Student: The target is a bacterial FeS cluster biogenesis domain-containing protein, possibly just one domain of it: MNLFEITDEAKNQIEKLLKKNPGKYAVSLAVNGGGCAGFKYEWGFADTKESIAGGDHIEDWQTGRFVVDEVSMMYIAGTKIDFVEETFGSQFEISNPNSKASCGCGESFGV

The starting binder is a nanobody: EVQLVESGGGVVQPGGSLRLSCVASRIDNFDGPVAWYRQTPGNQRDWLATIMSDGATYYADSVKGRFTVSRDNAKNTVYLQMNSLRPEDTALYYCRDGTYFYWGQGTLVTVSS

Predicted structure:
């Protein structure tokens, strides 16, 4: 059962990031309190399978892997994770279905 | 390379206190969530506490009220204050960065009479 939605576009971008970084096992997302909309999203990597703890959430679709630590899942549950390409750039976009938009400041993960 | 180093472990009697420290080797990536775990032989690491960059804290039920996590961003250090220690708290204690999933090597806490 998925606690959040992750779009095909976001999965494709995660796959590209892992291909460009072959020493990394998974793409990660962390959430801090604070920031301009009350949250700050930080994208990163887990280097190895062994770095993942039993309470962490992992999505593994064979060609890509995405991990979120146990506590950050409290903030990510119910969201939609997308990757958007626009005229002035491309970025991951995280939205809450109960909200029209998030600030998104500093949350994009560029390539 | 980023390395996390735990310290402050030792031998203490039941009811005693210890303060653990977690220090990062690189300054610019230690402002996200940091969590403390513990592990006994033959078991998976158990989550204990997490502190977010804005100071929000979360605790497992097993340690709530006895353990306090805090951070000093100027020193790139996260602390775990452990009070009212019990023999079942005997374990290897680890910190982990929740953005990049870096682990320390652990610091041993032994609670015994």
């Amino acid at each position: 059962m998925n606690l959040f939605e992750i779009t095909d576009e976001a999965k494709n971008q995660i796959e590209k990031l892992l291909k460009k970084n072959p020493g990394k096992y998974a793409v990660s997302l962390a959430v801090n309190g604070g920031g301009c909309a009350g949250f700050k999203y930080e994208w990163g990597f887990a280097d190895t399978k062994e770095s993942i703890a039993g309470g962490d959430h992992i999505e593994d679709w064979q060609t890509g892997r995405f991990v979120v630590d146990e506590v950050s899942m409290m903030y990510i549950a119910g969201t939609k994770i997308d990757f958007v390409e626009e005229t002035f750039g491309s970025q991951f976009e995280i939205s809450n279905p109960n909200s029209k938009a998030s600030c998104g400041c500093g949350e994009s993960f560029g390539v | 390379e980023v390395q996390l180093v735990e310290s402050g472990g030792g031998v203490v009697q039941p009811g005693g206190s210890l303060r653990l420290s977690c220090v990062a080797s690189r300054i610019d990536n230690f402002d996200g969530p940091v969590a403390w775990y513990r592990q006994t032989p033959g078991n998976q690491r158990d989550w204990l506490a997490t502190i977010m960059s804005d100071g929000a804290t979360y605790y497992a039920d097993s340690v709530k009220g006895r353990f306090t996590v805090s951070r000093d961003n100027a020193k790139n250090t996260v602390y775990l204050q452990m009070n009212s220690l019990r023999p079942e708290d005997t374990a290897l204690y680890y910190c982990r960065d929740g953005t990049y999933f870096y682990w320390g090597q652990g610091t041993l806490v032994t609670v015994s009479s």

Where does it sit?

Tutor: Across the target strands bearing Ser28, Glu42 and Val67, the loops around Asp56 and Asp69, and helical residues including Ser51, Val71 and Tyr75. All structures and outcomes here are computed, not measured. Numbering is sequential along each chain, not an antibody scheme. Each variant adds binder substitutions to the best design so far, the template.

Student: What do D31T and Y100R do? Asp31 lies near the target's Glu42, and Tyr100 rests on its Gly44.

Tutor: The variant is a better predicted binder and becomes the template. Both new residues only graze the target, while binder Met52 gains contact with target Val31 and Gly33. Removing repulsion between two acids may help, though neither substitution is isolated.

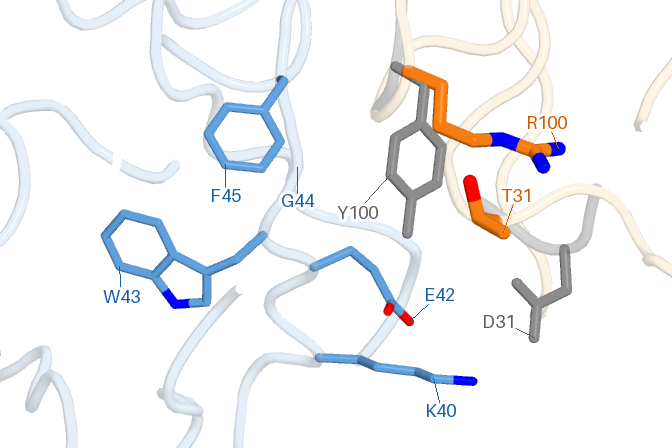
D31T and Y100R near target Glu42 and Gly44, with old side chains gray, new ones orange and target residues blue. Here and below, any dashes link polar atoms that lie close in one sampled model; a bond that most other predictions lack is treated as absent in the text.

Student: And R96N with T99H? Arg96 forms a salt bridge with target Asp56 and hydrogen-bonds to the Ser51 backbone. Thr99 touches target Glu42 and bonds to Ser28 through its own backbone.

Tutor: They are predicted to impair binding severely, and no reliable pose emerges. Asparagine lacks arginine's reach and charge, a plausible cause, but His99 could contribute.

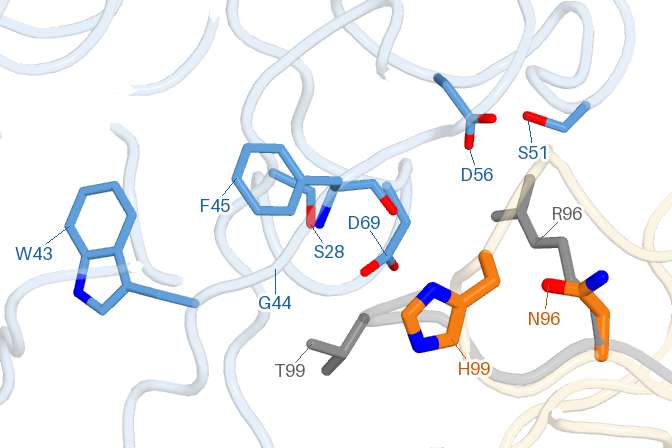
R96N and T99H overlaid on the template's pose, near target Ser28, Ser51 and Asp56.

Student: What about D54H and F101R? Asp54 touches target Gly33 and bonds to the Gly34 backbone. Phe101 nestles among target Ser28, Ala46, Ser51, Ile52 and Val67.

Tutor: The calculation strongly disfavors them. His54 keeps the old contacts. Arg101 pairs with target Asp56 but packs only against Ala46 and Val67, suggesting that a salt bridge cannot replace the ring's fit.

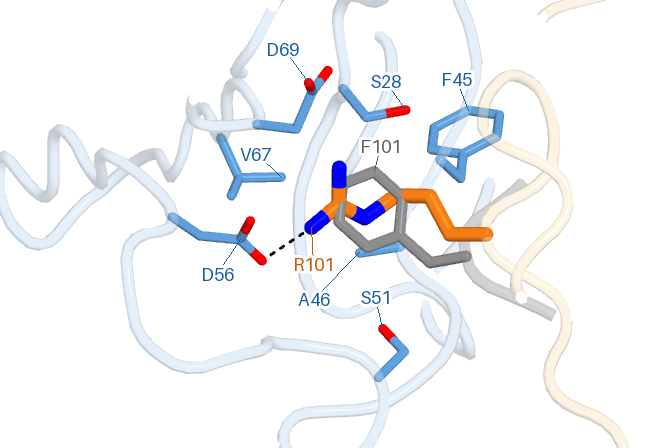
F101R among target Ala46, Asp56 and Val67.

Student: How do R96L and R100P fare? Arg96 holds target Ser51 and Asp56, while Arg100 brushes Phe45 and Ala46.

Tutor: This is a poorer predicted binder. It docks differently, with Leu96 against target Val71 and Met74, and Pro100 making no consistent contact. Leucine cannot form the salt bridge, which may have set the original orientation.

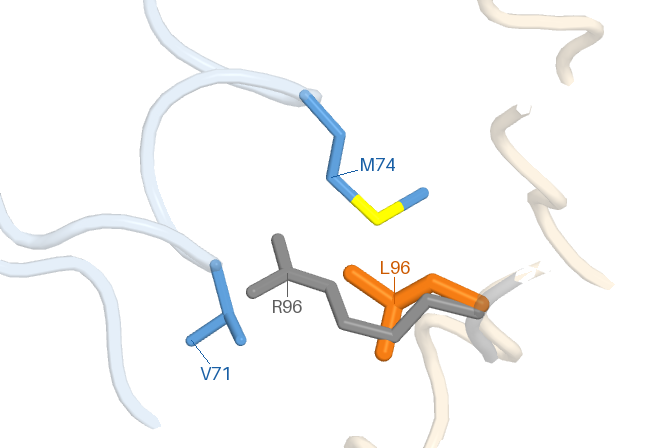
R96L beside target Val71 and Met74, with the template overlaid on the variant's pose.

Student: And Y58T with R96S? Tyr58 lies against target Val71, Met74 and Tyr75, hydrogen-bonding to the last. Arg96 bonds to target Ser51 and Asp56.

Tutor: Predicted binding is much poorer, with no dependable placement. Both side chains shrink, probably giving up two separate footholds.

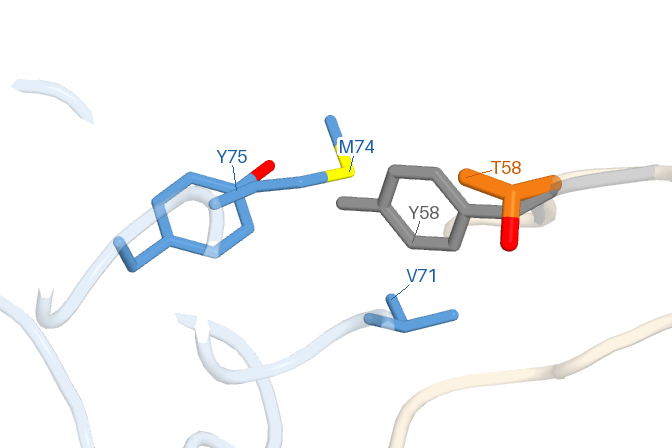
Y58T overlaid on the template's pose, near target Val71, Met74 and Tyr75.

Student: What of G32S and F101Y? Gly32 skims target Asn32, and Phe101 occupies the pocket by Ala46 and Val67.

Tutor: The calculation favors the pair, giving a new template. Tyr101 keeps most of the packing and hydrogen-bonds to the target's Asp69 backbone, while Ser32 still only skims Asn32. A ring with an added hydroxyl is the likelier explanation, although contacts also change elsewhere: binder Thr31 gains a bond to target Asn32, and Asp54 loses its bond to Gly34.

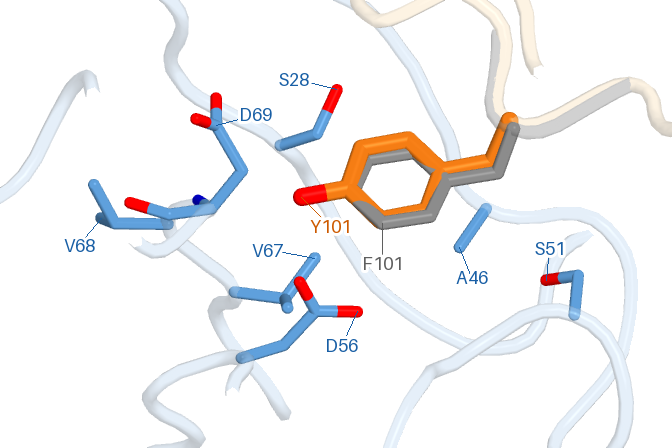
F101Y among target Ser28, Ala46, Val67 and Asp69.

Student: How about D54T and R96H? Asp54 rests on target Gly33, and Arg96 links to Ser51 and Asp56.

Tutor: The variant is strongly disfavored by the calculation and has no trustworthy pose. Histidine is shorter than arginine and mostly neutral, so it probably cannot sustain the salt bridge.

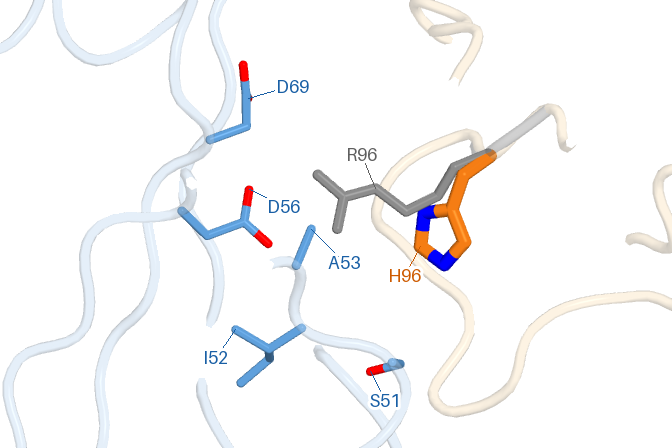
R96H overlaid on the template's pose, near target Ser51 and Asp56.

Student: And Y58T paired with R96L? Tyr58 touches target Val71 and Tyr75, while Arg96 reaches Ser51 and Asp56.

Tutor: That is a far poorer predicted binder, again without a convincing pose. Losing both aromatic packing and a charge pair could explain it, but their shares cannot be separated.

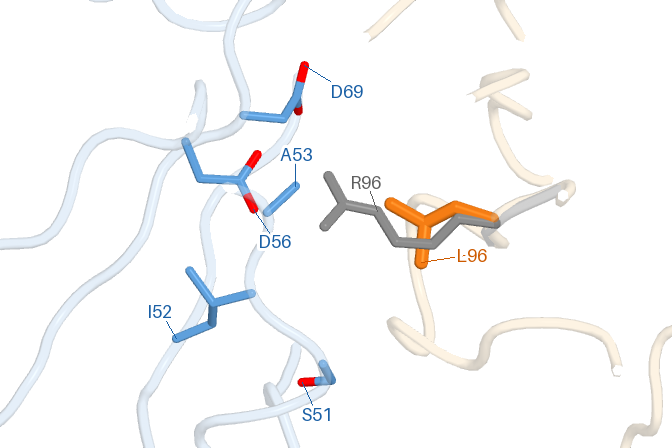
R96L overlaid on the template's pose, near target Ser51 and Asp56.

Student: What happens with G98N and T99I? Gly98 grazes target Ala30 and Asp69. Thr99 hydrogen-bonds to target Glu42 and, through its backbone, to Ser28.

Tutor: They are predicted to improve binding, and the template takes both. Asn98 packs against target Asp69. Ile99 keeps the backbone bond and now simply leans on Glu42. Filling space that glycine leaves empty may account for the gain.

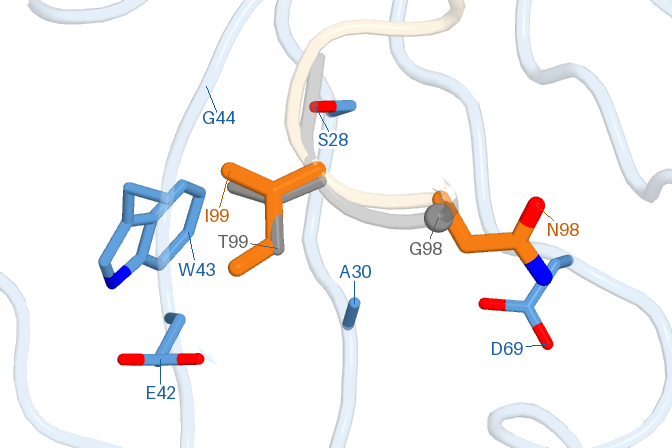
G98N and T99I near target Ser28, Glu42 and Asp69.

Student: And Y101Q with Y102W? Tyr101 fills its pocket and bonds to target Asp69, whereas Tyr102 hardly meets Asp47.

Tutor: Predicted binding falls sharply. Gln101 touches target Ser28, Phe45 and Ala46 but loses Val67 and the Asp69 bond, and binder Ile99 lets go of Ser28. Trp102 stays peripheral, so the missing ring at 101 is the likelier cause.

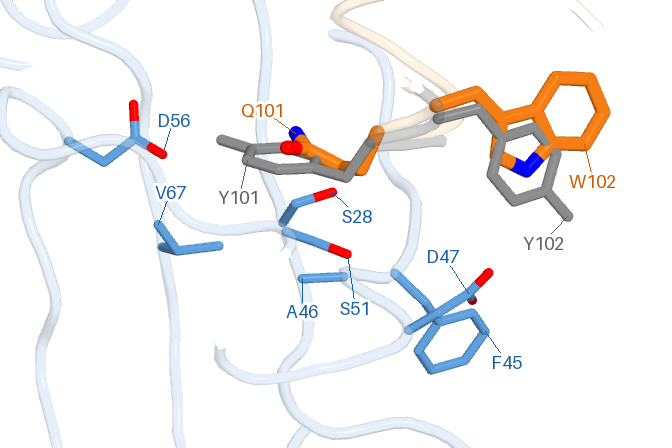
Y101Q and Y102W near target Ala46, Asp47 and Val67.

Student: What about S32F and S53A? Ser32 brushes target Asn32, and Ser53 bonds to it through both backbone and side chain.

Tutor: The prediction is about the same, so the template stays. Phe32 adds no real packing, and Ala53 retains the backbone bond. The serine hydroxyl at 53 seems dispensable.

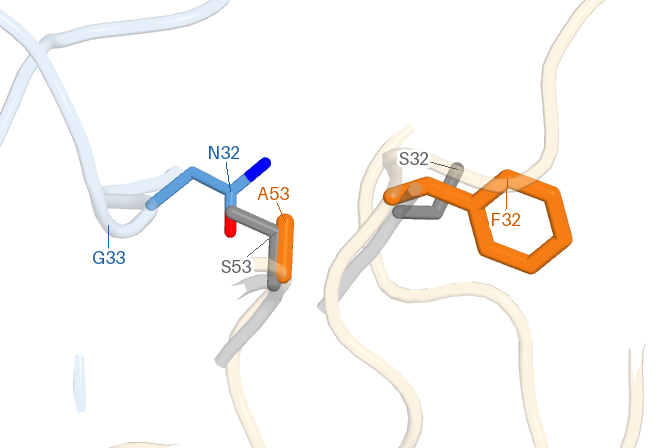
S32F and S53A near target Asn32 and Gly33.

Student: And D54S with Y102D? Asp54 sits on target Gly33, and Tyr102 grazes Asp47.

Tutor: The calculation is essentially indifferent, and neither is kept. Ser54 still touches Gly33. Asp102 brings a like charge near Asp47 without evident cost, perhaps because it is at the interface's edge.

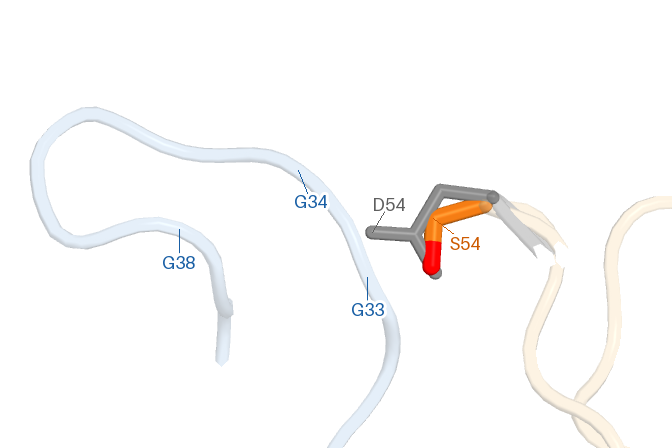
D54S near target Gly33 and Gly34.

Student: How do S32Q and R96L do? Ser32 lightly touches target Asn32, and Arg96 engages Ser51 and Asp56.

Tutor: They make a much poorer predicted binder, with no reliable pose. Since position 32 accepts even phenylalanine, suspicion falls on losing the arginine.

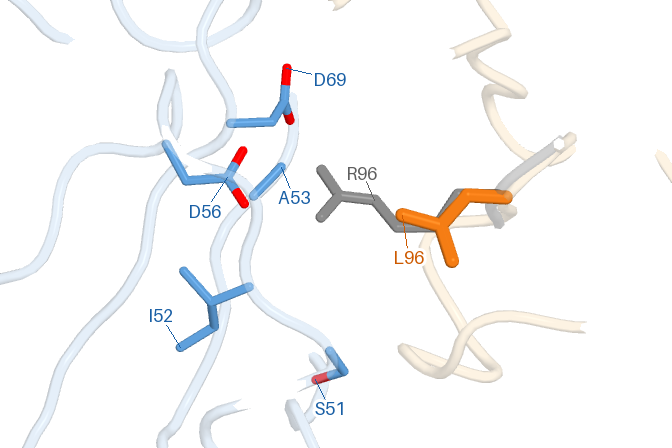
R96L overlaid on the template's pose, near target Ser51, Ala53 and Asp56.

Student: What of P33K and Y101T? Pro33 packs against target Asn32, and Tyr101 spans the pocket from Ser51 to Asp69.

Tutor: The calculation disfavors them heavily, and the pose shifts. Lys33 gains a salt bridge to target Asp69 and hydrogen bonds to Val31 and Ser72, but Thr101 scarcely reaches Ser51. Binder Ile99 and Trp103 lose their bonds to target Ser28 and Ser51. The new polar contacts apparently cannot offset a vacated pocket.

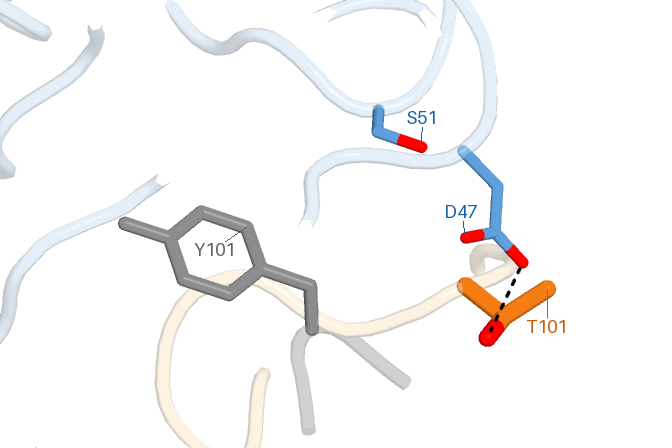
Y101T near target Asp47 and Ser51, with the template overlaid on the variant's pose.

Student: And I99T with R100S? Ile99 contacts target Ser28 and Glu42, while Arg100 skims Phe45.

Tutor: Predicted binding hardly moves, so the template stands. Thr99 keeps the backbone bond to Ser28 and hydrogen-bonds to Glu42, Ser100 remains marginal, and binder Tyr102 gains a bond to target Asp47. This suggests that neither isoleucine nor arginine is specifically needed here.

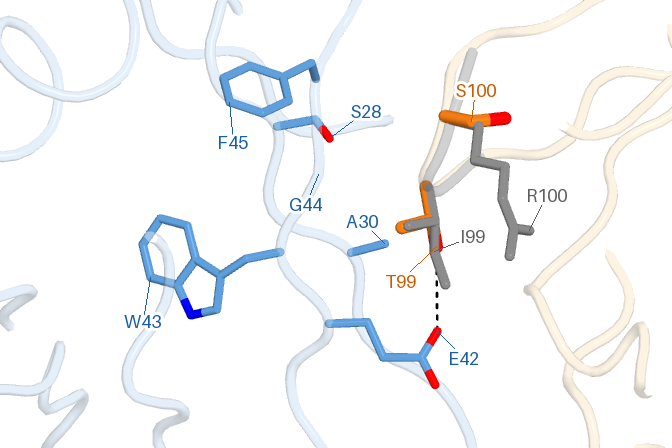
I99T and R100S near target Ser28, Glu42 and Phe45.

Student: What about T50A and I99N? Thr50 packs against target Val71, and Ile99 lies on Glu42 while bonding to Ser28.

Tutor: The calculation finds no real difference, and they are not carried forward. Ala50 nearly loses Val71, while Asn99 bonds to both Ser28 and Glu42. The backbone bond at 99 may matter more than the side chain.

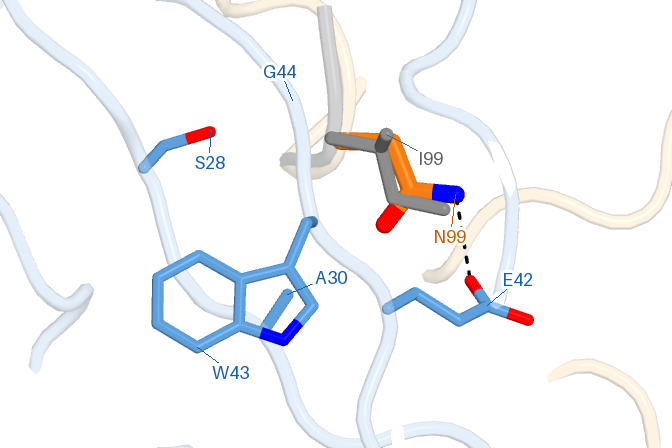
I99N near target Ser28 and Glu42.

Student: And Y58T with N98F? Tyr58 packs on target Val71 and Tyr75 and bonds to the latter. Asn98 rests against target Asp69.

Tutor: These are predicted to impair binding greatly. Thr58 only grazes Val71 and Met74. Phe98 still touches Asp69, but binder Tyr101 loses its bond there. Lost helix packing, a bulky ring disturbing CDR3, or both could be responsible.

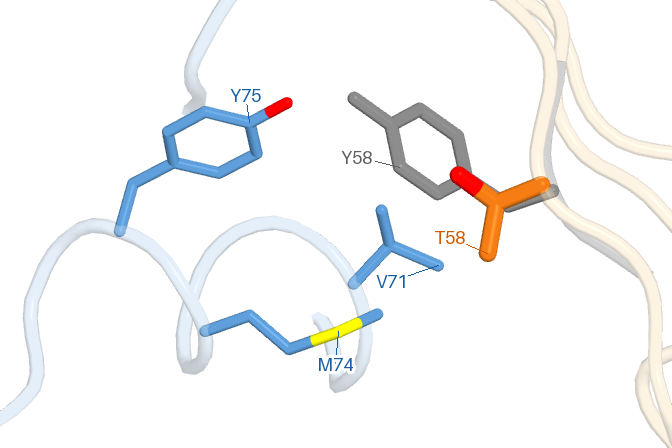
Y58T near target Val71, Met74 and Tyr75.

Student: How do S53Y and I99T fare? Ser53 bonds to target Asn32, and Ile99 meets Ser28 and Glu42.

Tutor: The variant is about level with the template in the prediction and does not replace it. Tyr53 and Thr99 keep their backbone bonds, and Thr99 also bonds to Glu42. Such backbone contacts probably explain why both positions accept varied side chains.

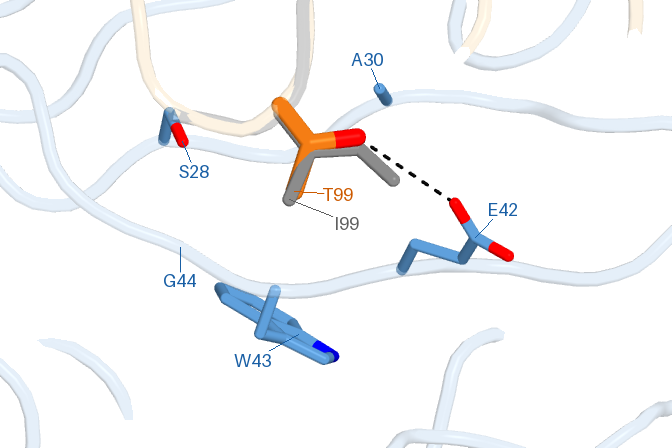
I99T near target Ser28, Ala30 and Glu42.

Student: Which design is best overall?

Tutor: The one carrying D31T, G32S, G98N, T99I, Y100R and F101Y. It is a far better predicted binder than the start, with a confidently modelled interface.

Its sequence is: EVQLVESGGGVVQPGGSLRLSCVASRIDNFTSPVAWYRQTPGNQRDWLATIMSDGATYYADSVKGRFTVSRDNAKNTVYLQMNSLRPEDTALYYCRDNIRYYWGQGTLVTVSS

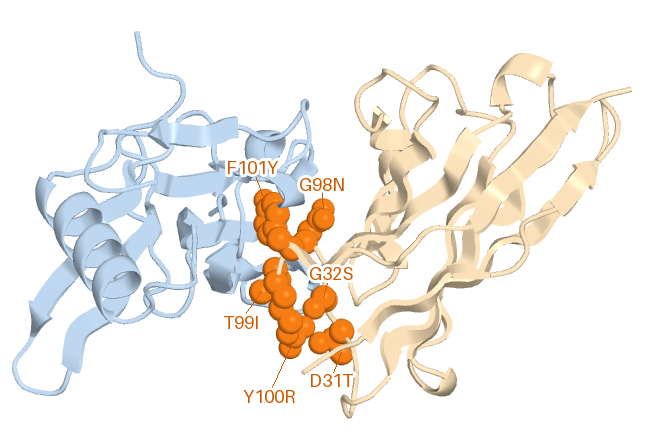
The final complex, with the target pale blue, the binder pale orange and side chains that differ from the start as orange spheres.

Student: So what does this target want from a binder?

Tutor: The predictions favor arginine at binder position 96, reaching target Asp56 and the Ser51 backbone. They favor an aromatic ring at 101 against target Ala46, Ile52 and Val67, with tyrosine also bonding to Asp69. Binder Tyr58 on target Val71 and Tyr75 looks worth keeping too. Every variant replacing Arg96, the ring at 101 or Tyr58 is disfavored, although each carries a second substitution.

Around that core, the best design has neutral Thr31 near target Glu42 and Asn98 against Asp69. Binder positions 53 and 99 appear to work mainly through their backbones, and 32, 50, 54, 100 and 102 tolerate some change. The predictions argue against shortening or neutralizing Arg96, shrinking Tyr58, or trading the ring at 101 for a salt bridge or a small polar side chain.